Client: How does a binder grip a site where greasy side chains sit beside charged ones? It has to cover phenylalanines and alanines without stranding their polar neighbors away from water. My target is a pyocin activator PrtN family protein from Vibrionaceae.

Its sequence is: MNTAFALAFRFGSTVVPLKDVSEEFLGITPKTANSRANAGDLEIPVFQLRESTKSPYLVKIEDLAFYIDDCHRKAKAEWQSADPSREFFGQA

My starting minibinder, 83 residues long, is: SSPHLQALERAEPSRAFMRNMFRFLLAVERGPAGEAEERAALAQMTPEELELVRIVLPEIFEDDPRALRRAQRLLREERRRRQ

Predicted starting complex, target first:
Amino acid sequence: MNTAFALAFRFGSTVVPLKDVSEEFLGITPKTANSRANAGDLEIPVFQLRESTKSPYLVKIEDLAFYIDDCHRKAKAEWQSADPSREFFGQA
Amino acid sequence: SSPHLQALERAEPSRAFMRNMFRFLLAVERGPAGEAEERAALAQMTPEELELVRIVLPEIFEDDPRALRRAQRLLREERRRRQ
């Protein structure tokens, strides 16, 4: 299943508040996520609809999905390289 | 970026549709055991929503042709049932 569609349907939107995804996908609290967003120090792009310190940071589902898929790709490659019996995992 | 994800955005679907679609997709992933839940989710959708499902399914399951064929079959069955 395509990750971006799965997340979009799960969250009911293609754009979500950073606070709603920070703990589950970034392992940081909303407060920490906001601080890192202010510093430009997050693993995914974030944005605001208005250039205001009071506007919530938002994440495009496509960018969150890309981050998840990229992390998975790297982890799977490393996991497979650690044991030759894993080379064809998930292939019929 | 995905043109079908952008089409979904432009359609501005209800949250109920998004939730039903998520139920449908998770049920499809369970294979035949999920079929009753797949039908239940589709039955809650409007004709316009079913058309949106038809449009986006190929991209959702682009790397899983068996899941795609099952989902497309159930969608055709639901549309036929309404005739």

Consultant: We can compare each design with the best so far, called the reference, beginning with your starting sequence. Every structure and every verdict on binding here comes from computation, not from experiment.

Client: Take L25R. The binder's L25, in helix 2, rests against the target's M1 and F9.

Consultant: That mutation is predicted to weaken binding greatly, and no reliable bound arrangement emerges. Arginine probably brings a charge into a nonpolar spot with nothing to offset it.

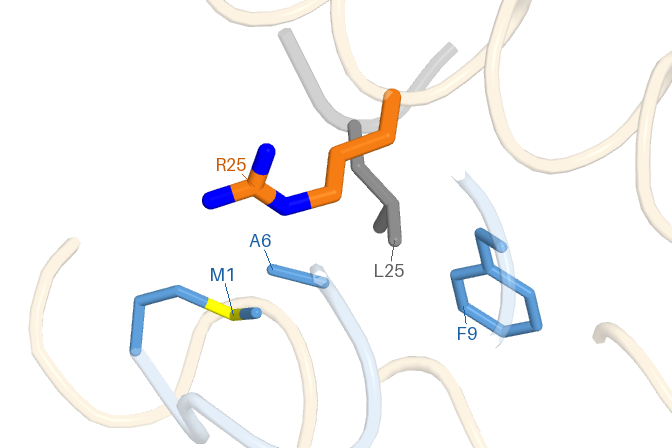
Binder mutation L25R near target M1, A6 and F9, with the old side chain gray, the new one orange and target residues blue. Throughout, dashed lines are the polar contacts of just the one model drawn; only those that persist from model to model count as bonds in the text.

Client: What about I60A in helix 4? The isoleucine touches target F5 and F9, and its backbone hydrogen-bonds to that of target N2.

Consultant: Computed binding goes down sharply, and the binder's placement becomes uncertain. Alanine has the same backbone groups, so the likely loss is the bulk that covers the rings and positions that backbone.

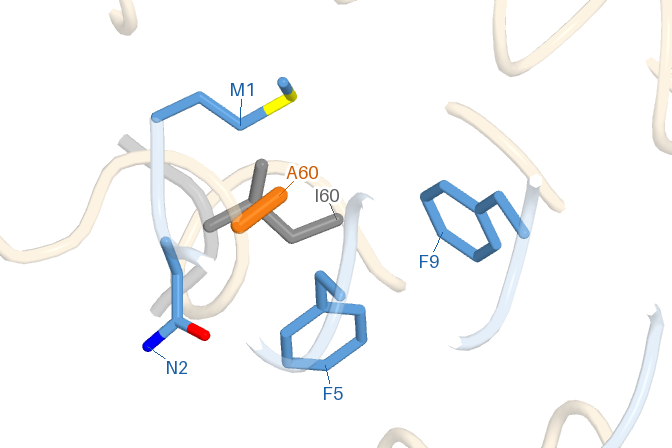
Binder mutation I60A beside target M1, N2, F5 and F9.

Client: And I60L, at that same contact with target N2, F5 and F9?

Consultant: It comes out behind in the prediction, though by less than alanine. There is no dependable pose to inspect, but leucine and isoleucine are the same size, which suggests that branching next to the backbone matters here.

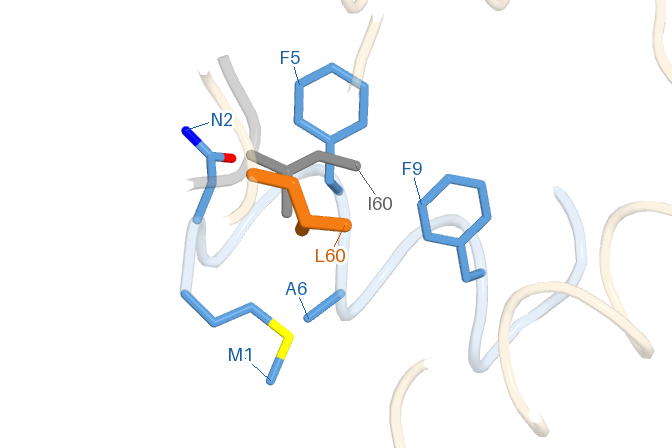
Binder mutation I60L with target M1, N2, F5, A6 and F9.

Client: The binder's E59, also in helix 4, leans on target F5. What does E59D do?

Consultant: Computed binding hardly moves, so the reference stays. The shorter aspartate still reaches F5. Binder S2 loses its backbone hydrogen bond to target E62, and binder L5 loses touch with target T14 and E62, apparently at little cost.

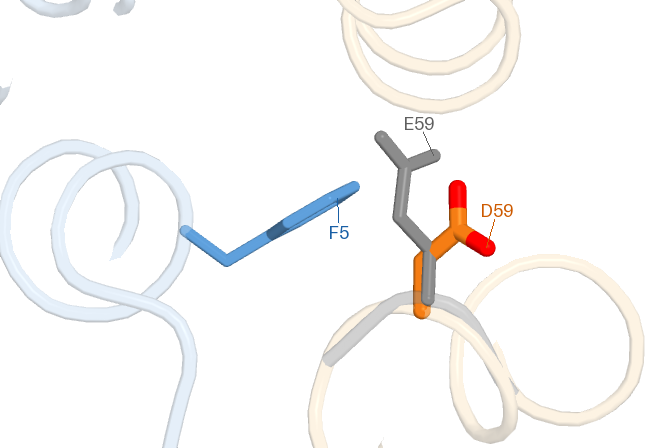
Binder mutation E59D next to target F5.

Client: Suppose V56Y and D63F come together. Binder V56 in helix 4 meets target F5, while the loop residue D63 has no consistent target partner.

Consultant: The pair is level with the reference in the prediction and is not kept. Y56 still meets F5, and F63 finds no lasting contact. Binder H4 gains target F5 while binder L5 loses target T14. Either mutation could be masking an effect of the other.

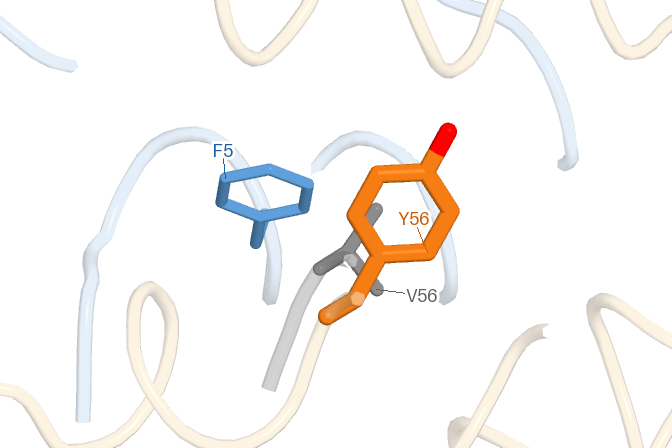
Binder mutation V56Y next to target F5.

Client: How does L26F fare? This helix 2 leucine only grazes target M1.

Consultant: It is computed to be strongly unfavorable, with no trustworthy pose. So faint a contact doesn't explain that; perhaps the ring disturbs the packing of the binder's own helices.

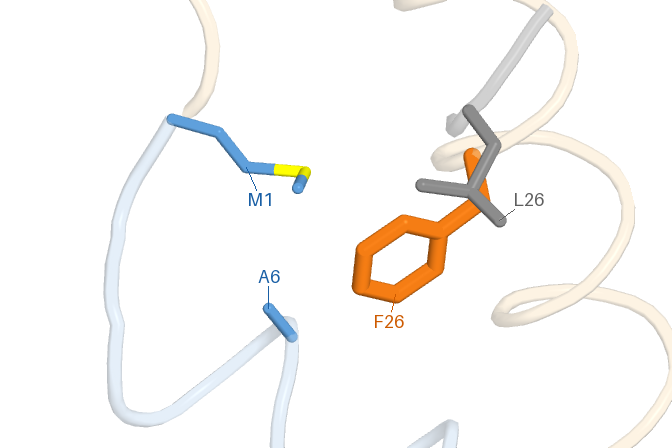
Binder mutation L26F near target M1 and A6.

Client: In helix 1, binder E9 lies against target T14, hydrogen-bonds to it and forms a salt bridge with target K60. What happens with E9L?

Consultant: It is predicted to diminish binding, and the complex is no longer modelled with confidence. Leucine can supply neither the hydrogen bond nor the negative charge, which this polar edge probably needs.

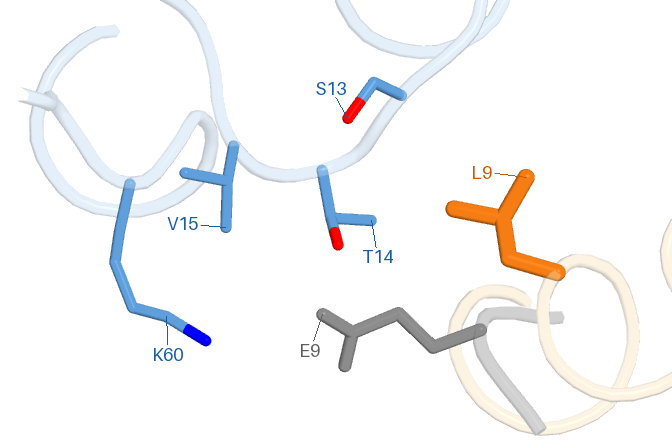
Binder mutation E9L among target S13, T14, V15 and K60.

Client: Consider M18G. The helix 2 methionine lies across target A8, F9 and G12.

Consultant: That design comes out far behind in the prediction, without a settled pose. Glycine removes the whole side chain and tends to loosen helices, and both effects may contribute.

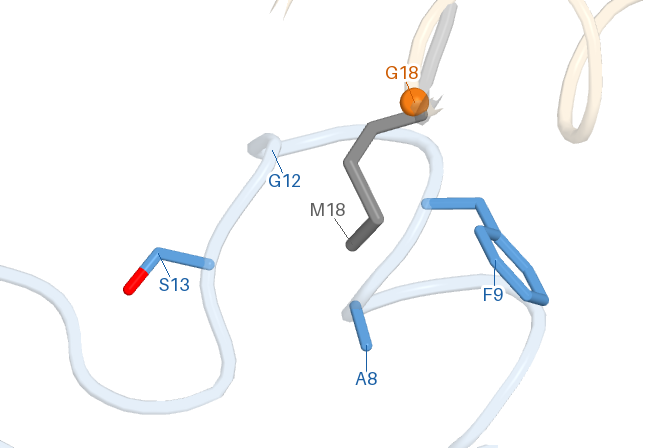
Binder mutation M18G, laid onto the reference pose, with target A8, F9, G12 and S13.

Client: What of L5W in helix 1? The leucine contacts target F5, T14 and E62.

Consultant: It is predicted to boost binding, and this design becomes the reference. W5 retains those partners, adds target A4, A8 and I61, and hydrogen-bonds to target E62. The broad indole seems to fill space that leucine leaves open, while offering its NH to the acid. That apparently outweighs the loss of hydrogen bonds from binder S2 and E9, and E9's new closeness to the like-charged target E62. Binder M18 also picks up target S13.

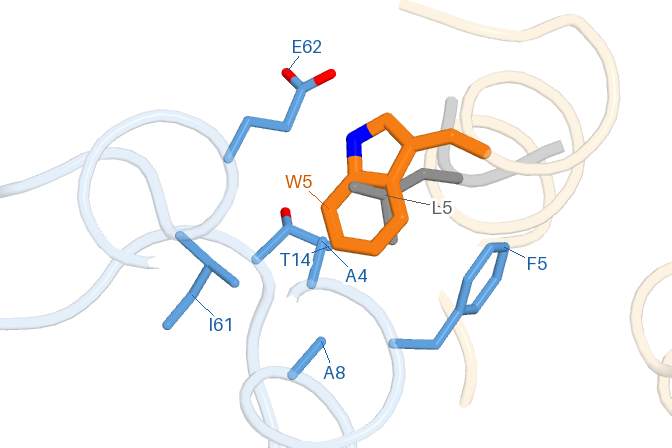
Binder mutation L5W among target A4, F5, A8, T14, I61 and E62.

Client: With W5 in place, how about F22W? The helix 2 phenylalanine sits against target F9 and R10.

Consultant: Computed binding goes up, so W22 joins W5 in the reference. It holds both contacts and extends to target A6, although binder I60 loses target F9. The larger ring system likely covers more of the target helix.

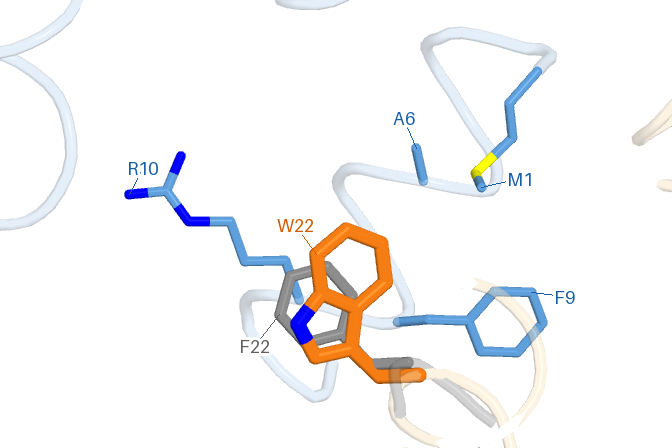
Binder mutation F22W with target M1, A6, F9 and R10.

Client: Now pair M18F with V53A. Binder M18 touches target A8, F9, G12 and S13, and V53 in helix 4 has no regular target contact.

Consultant: Predicted binding is essentially unchanged, and neither is carried forward. F18 reaches the same residues, and A53 stays out of the interface. Binder F17 and I60 gain target F9, and the binder's own E62 hydrogen-bonds to target N2. Phenylalanine looks like a workable substitute, at least alongside V53A.

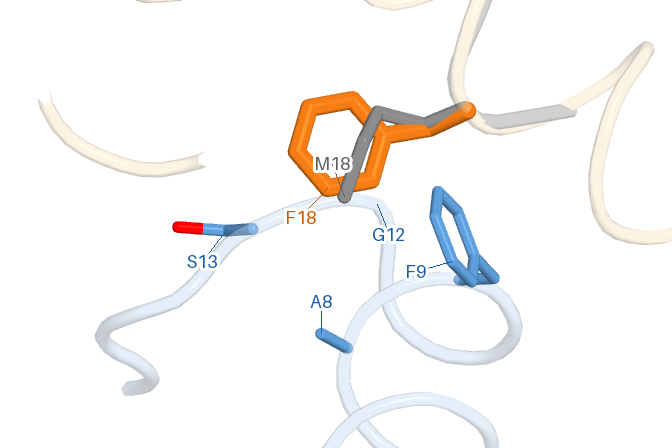
Binder mutation M18F against target A8, F9, G12 and S13.

Client: In this reference, binder D63 hydrogen-bonds to the backbone of target M1. What does D63A do?

Consultant: It is computed to be roughly neutral, leaving the reference as it is. Alanine makes no persistent target contact, so that hydrogen bond seems to be worth little, perhaps because water can replace it.

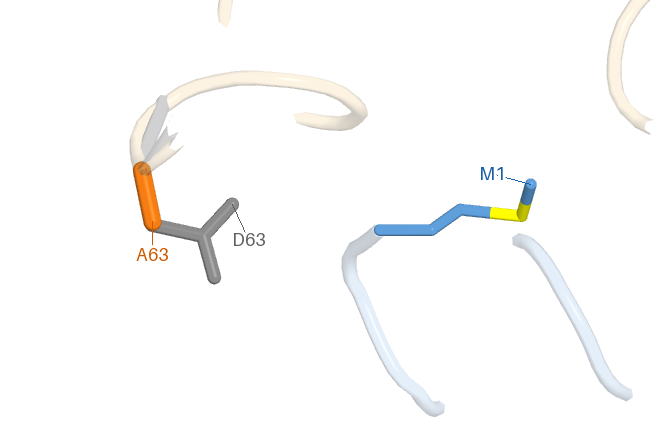
Binder mutation D63A near target M1.

Client: And D63P, replacing the same link to target M1?

Consultant: Computed binding goes down. Proline has no stable target contact either, and binder F61 loses target M1 while binder I60 regains target F9. Since alanine is tolerated, the likelier cause is proline's rigid backbone reshaping the loop.

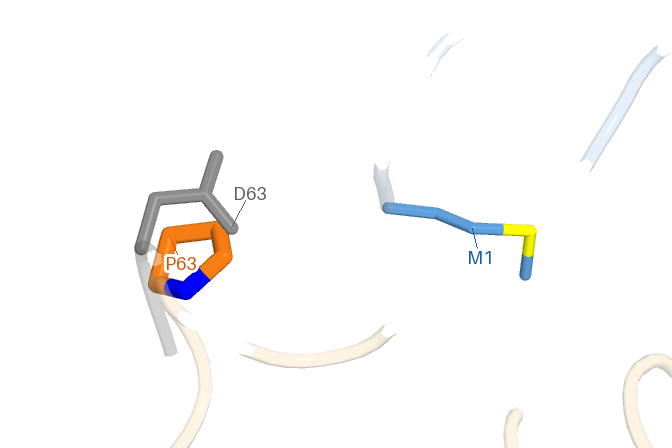
Binder mutation D63P near target M1.

Client: What about F17V with M21V, both in helix 2? F17 just brushes target F9, and M21 presses against it.

Consultant: Together they are predicted to weaken binding. V21 still touches F9, but V17 has no regular partner and binder M18 loses target S13. New contacts don't compensate: binder R15 hydrogen-bonds to the target F11 backbone, W22 reaches target M1, and V56 reaches target F9. Valine's short reach and modest fit to helices may both matter, but the blame can't be divided between the mutations.

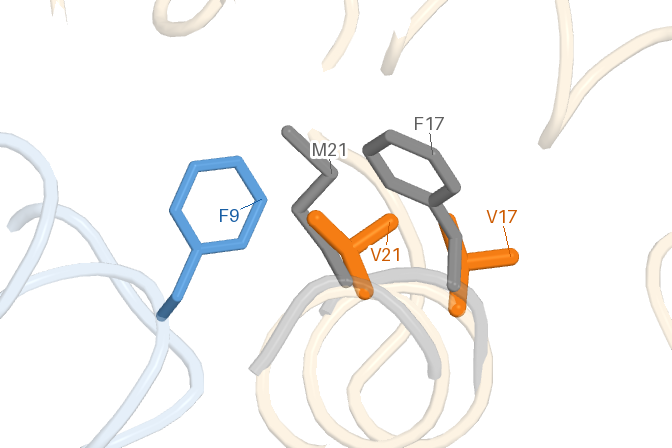
Binder mutations M21V and F17V around target F9.

Client: How does M18Q do, given the methionine's contacts with target A8, F9, G12 and S13?

Consultant: It is predicted to diminish binding severely, and no convincing pose remains. Glutamine has a similar length, but its amide is probably costly to bury against this largely nonpolar patch.

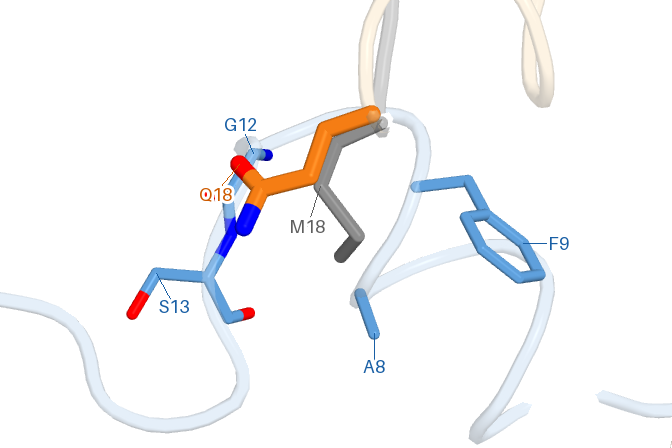
Binder mutation M18Q, laid onto the reference pose, with target A8, F9, G12 and S13.

Client: And M18L, facing that same stretch of the target?

Consultant: It comes out far behind in the prediction. L18 keeps target F9, G12 and S13 but misses A8. Binder W5 loses its hydrogen bond to target E62, W22 loses target A6, and E29 loses target M1, although binder E59 bonds to target N2 and I60 gains target M1 and F9. Being hydrophobic seems insufficient: methionine and phenylalanine both reach A8, whereas the shorter leucine may shift how the binder sits.

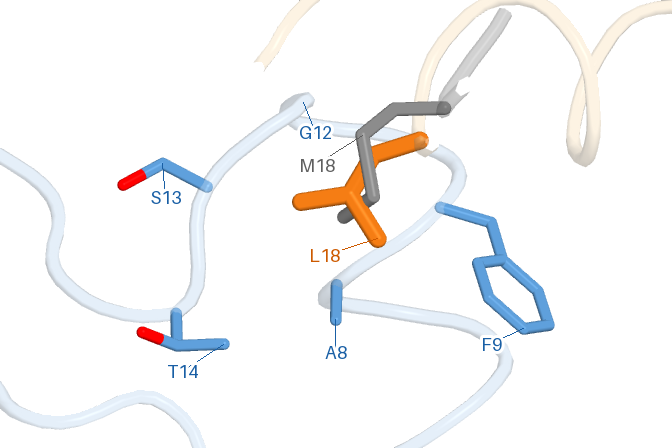
Binder mutation M18L with target A8, F9, G12, S13 and T14.

Client: Binder H4, in helix 1, only skims target F5. What comes of H4Y?

Consultant: Computed binding stays about the same, and the reference keeps histidine. Tyrosine is just as loosely in touch with F5, suggesting that this position is peripheral.

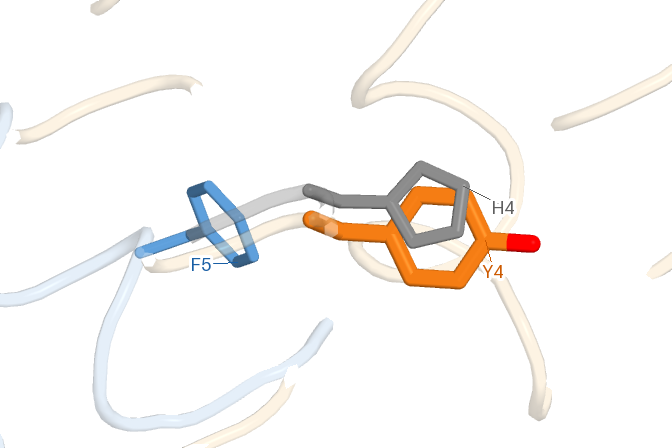
Binder mutation H4Y near target F5.

Client: Take E38A with I60V. Binder E38, in helix 3, has no consistent target contact. I60 touches target F5 and makes its backbone hydrogen bond with target N2.

Consultant: The pair is predicted to strengthen binding, and both enter the reference. V60 preserves those interactions, and A38 stays off the target. Binder W22 gains target M1, and binder E62 hydrogen-bonds to target N2. Valine branches next to the backbone as isoleucine does, which may be why it fits where alanine and leucine fare poorly. Still, neither mutation appears alone, so neither can take the credit.

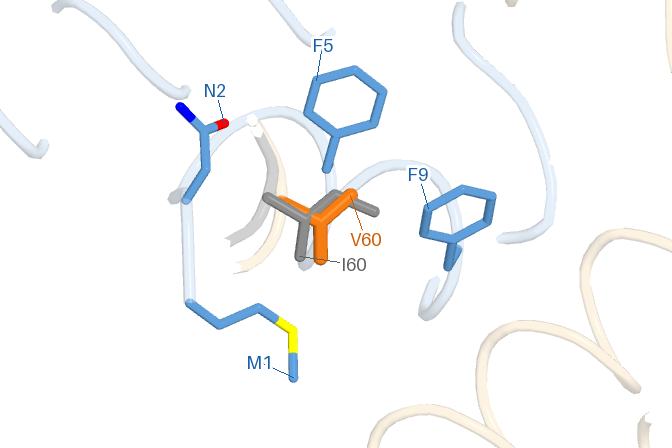
Binder mutation I60V beside target M1, N2, F5 and F9.

Client: Which design ranks highest overall?

Consultant: The one carrying L5W, F22W, E38A and I60V. It comes out far ahead of the start in the prediction, with a confidently modelled interface.

Its sequence is: SSPHWQALERAEPSRAFMRNMWRFLLAVERGPAGEAEARAALAQMTPEELELVRIVLPEVFEDDPRALRRAQRLLREERRRRQ

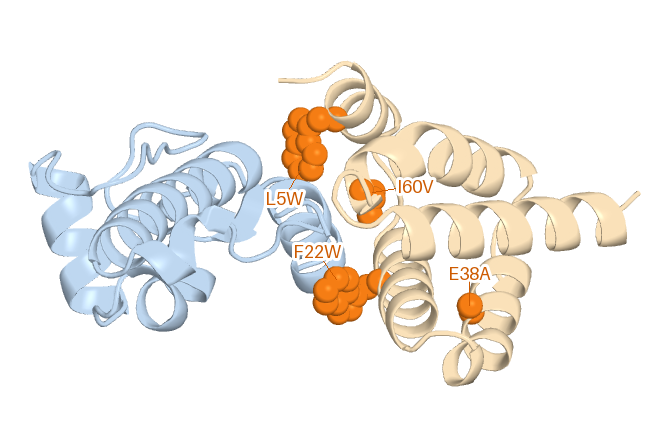
The whole final complex, with the target pale blue, the binder pale orange and the side chains that differ from the start as orange spheres.

Client: So what does this target want from a binder?

Consultant: The predictions favor a closely fitted hydrophobic cover over target M1, F5 and F9. Tryptophan suits binder position 5, spanning target A4, F5, A8, T14, I61 and E62, and position 22, spanning target M1, A6, F9 and R10. Binder L8, M21, L25, V56 and F61 fill in around them. Position 18 favors a nonpolar side chain that reaches target A8, meaning methionine or possibly phenylalanine. Position 60 favors isoleucine or valine, with its backbone bonded to target N2. At the polar edge, glutamate at binder position 9 pairs with target K60.

The predictions argue against arginine at binder position 25, phenylalanine at 26, leucine at 9, alanine or leucine at 60, and proline at 63. They also disfavor glycine, glutamine or leucine at 18, and valines at 17 and 21 together. Even among hydrophobic side chains of similar size, reach and branching appear to decide the fit.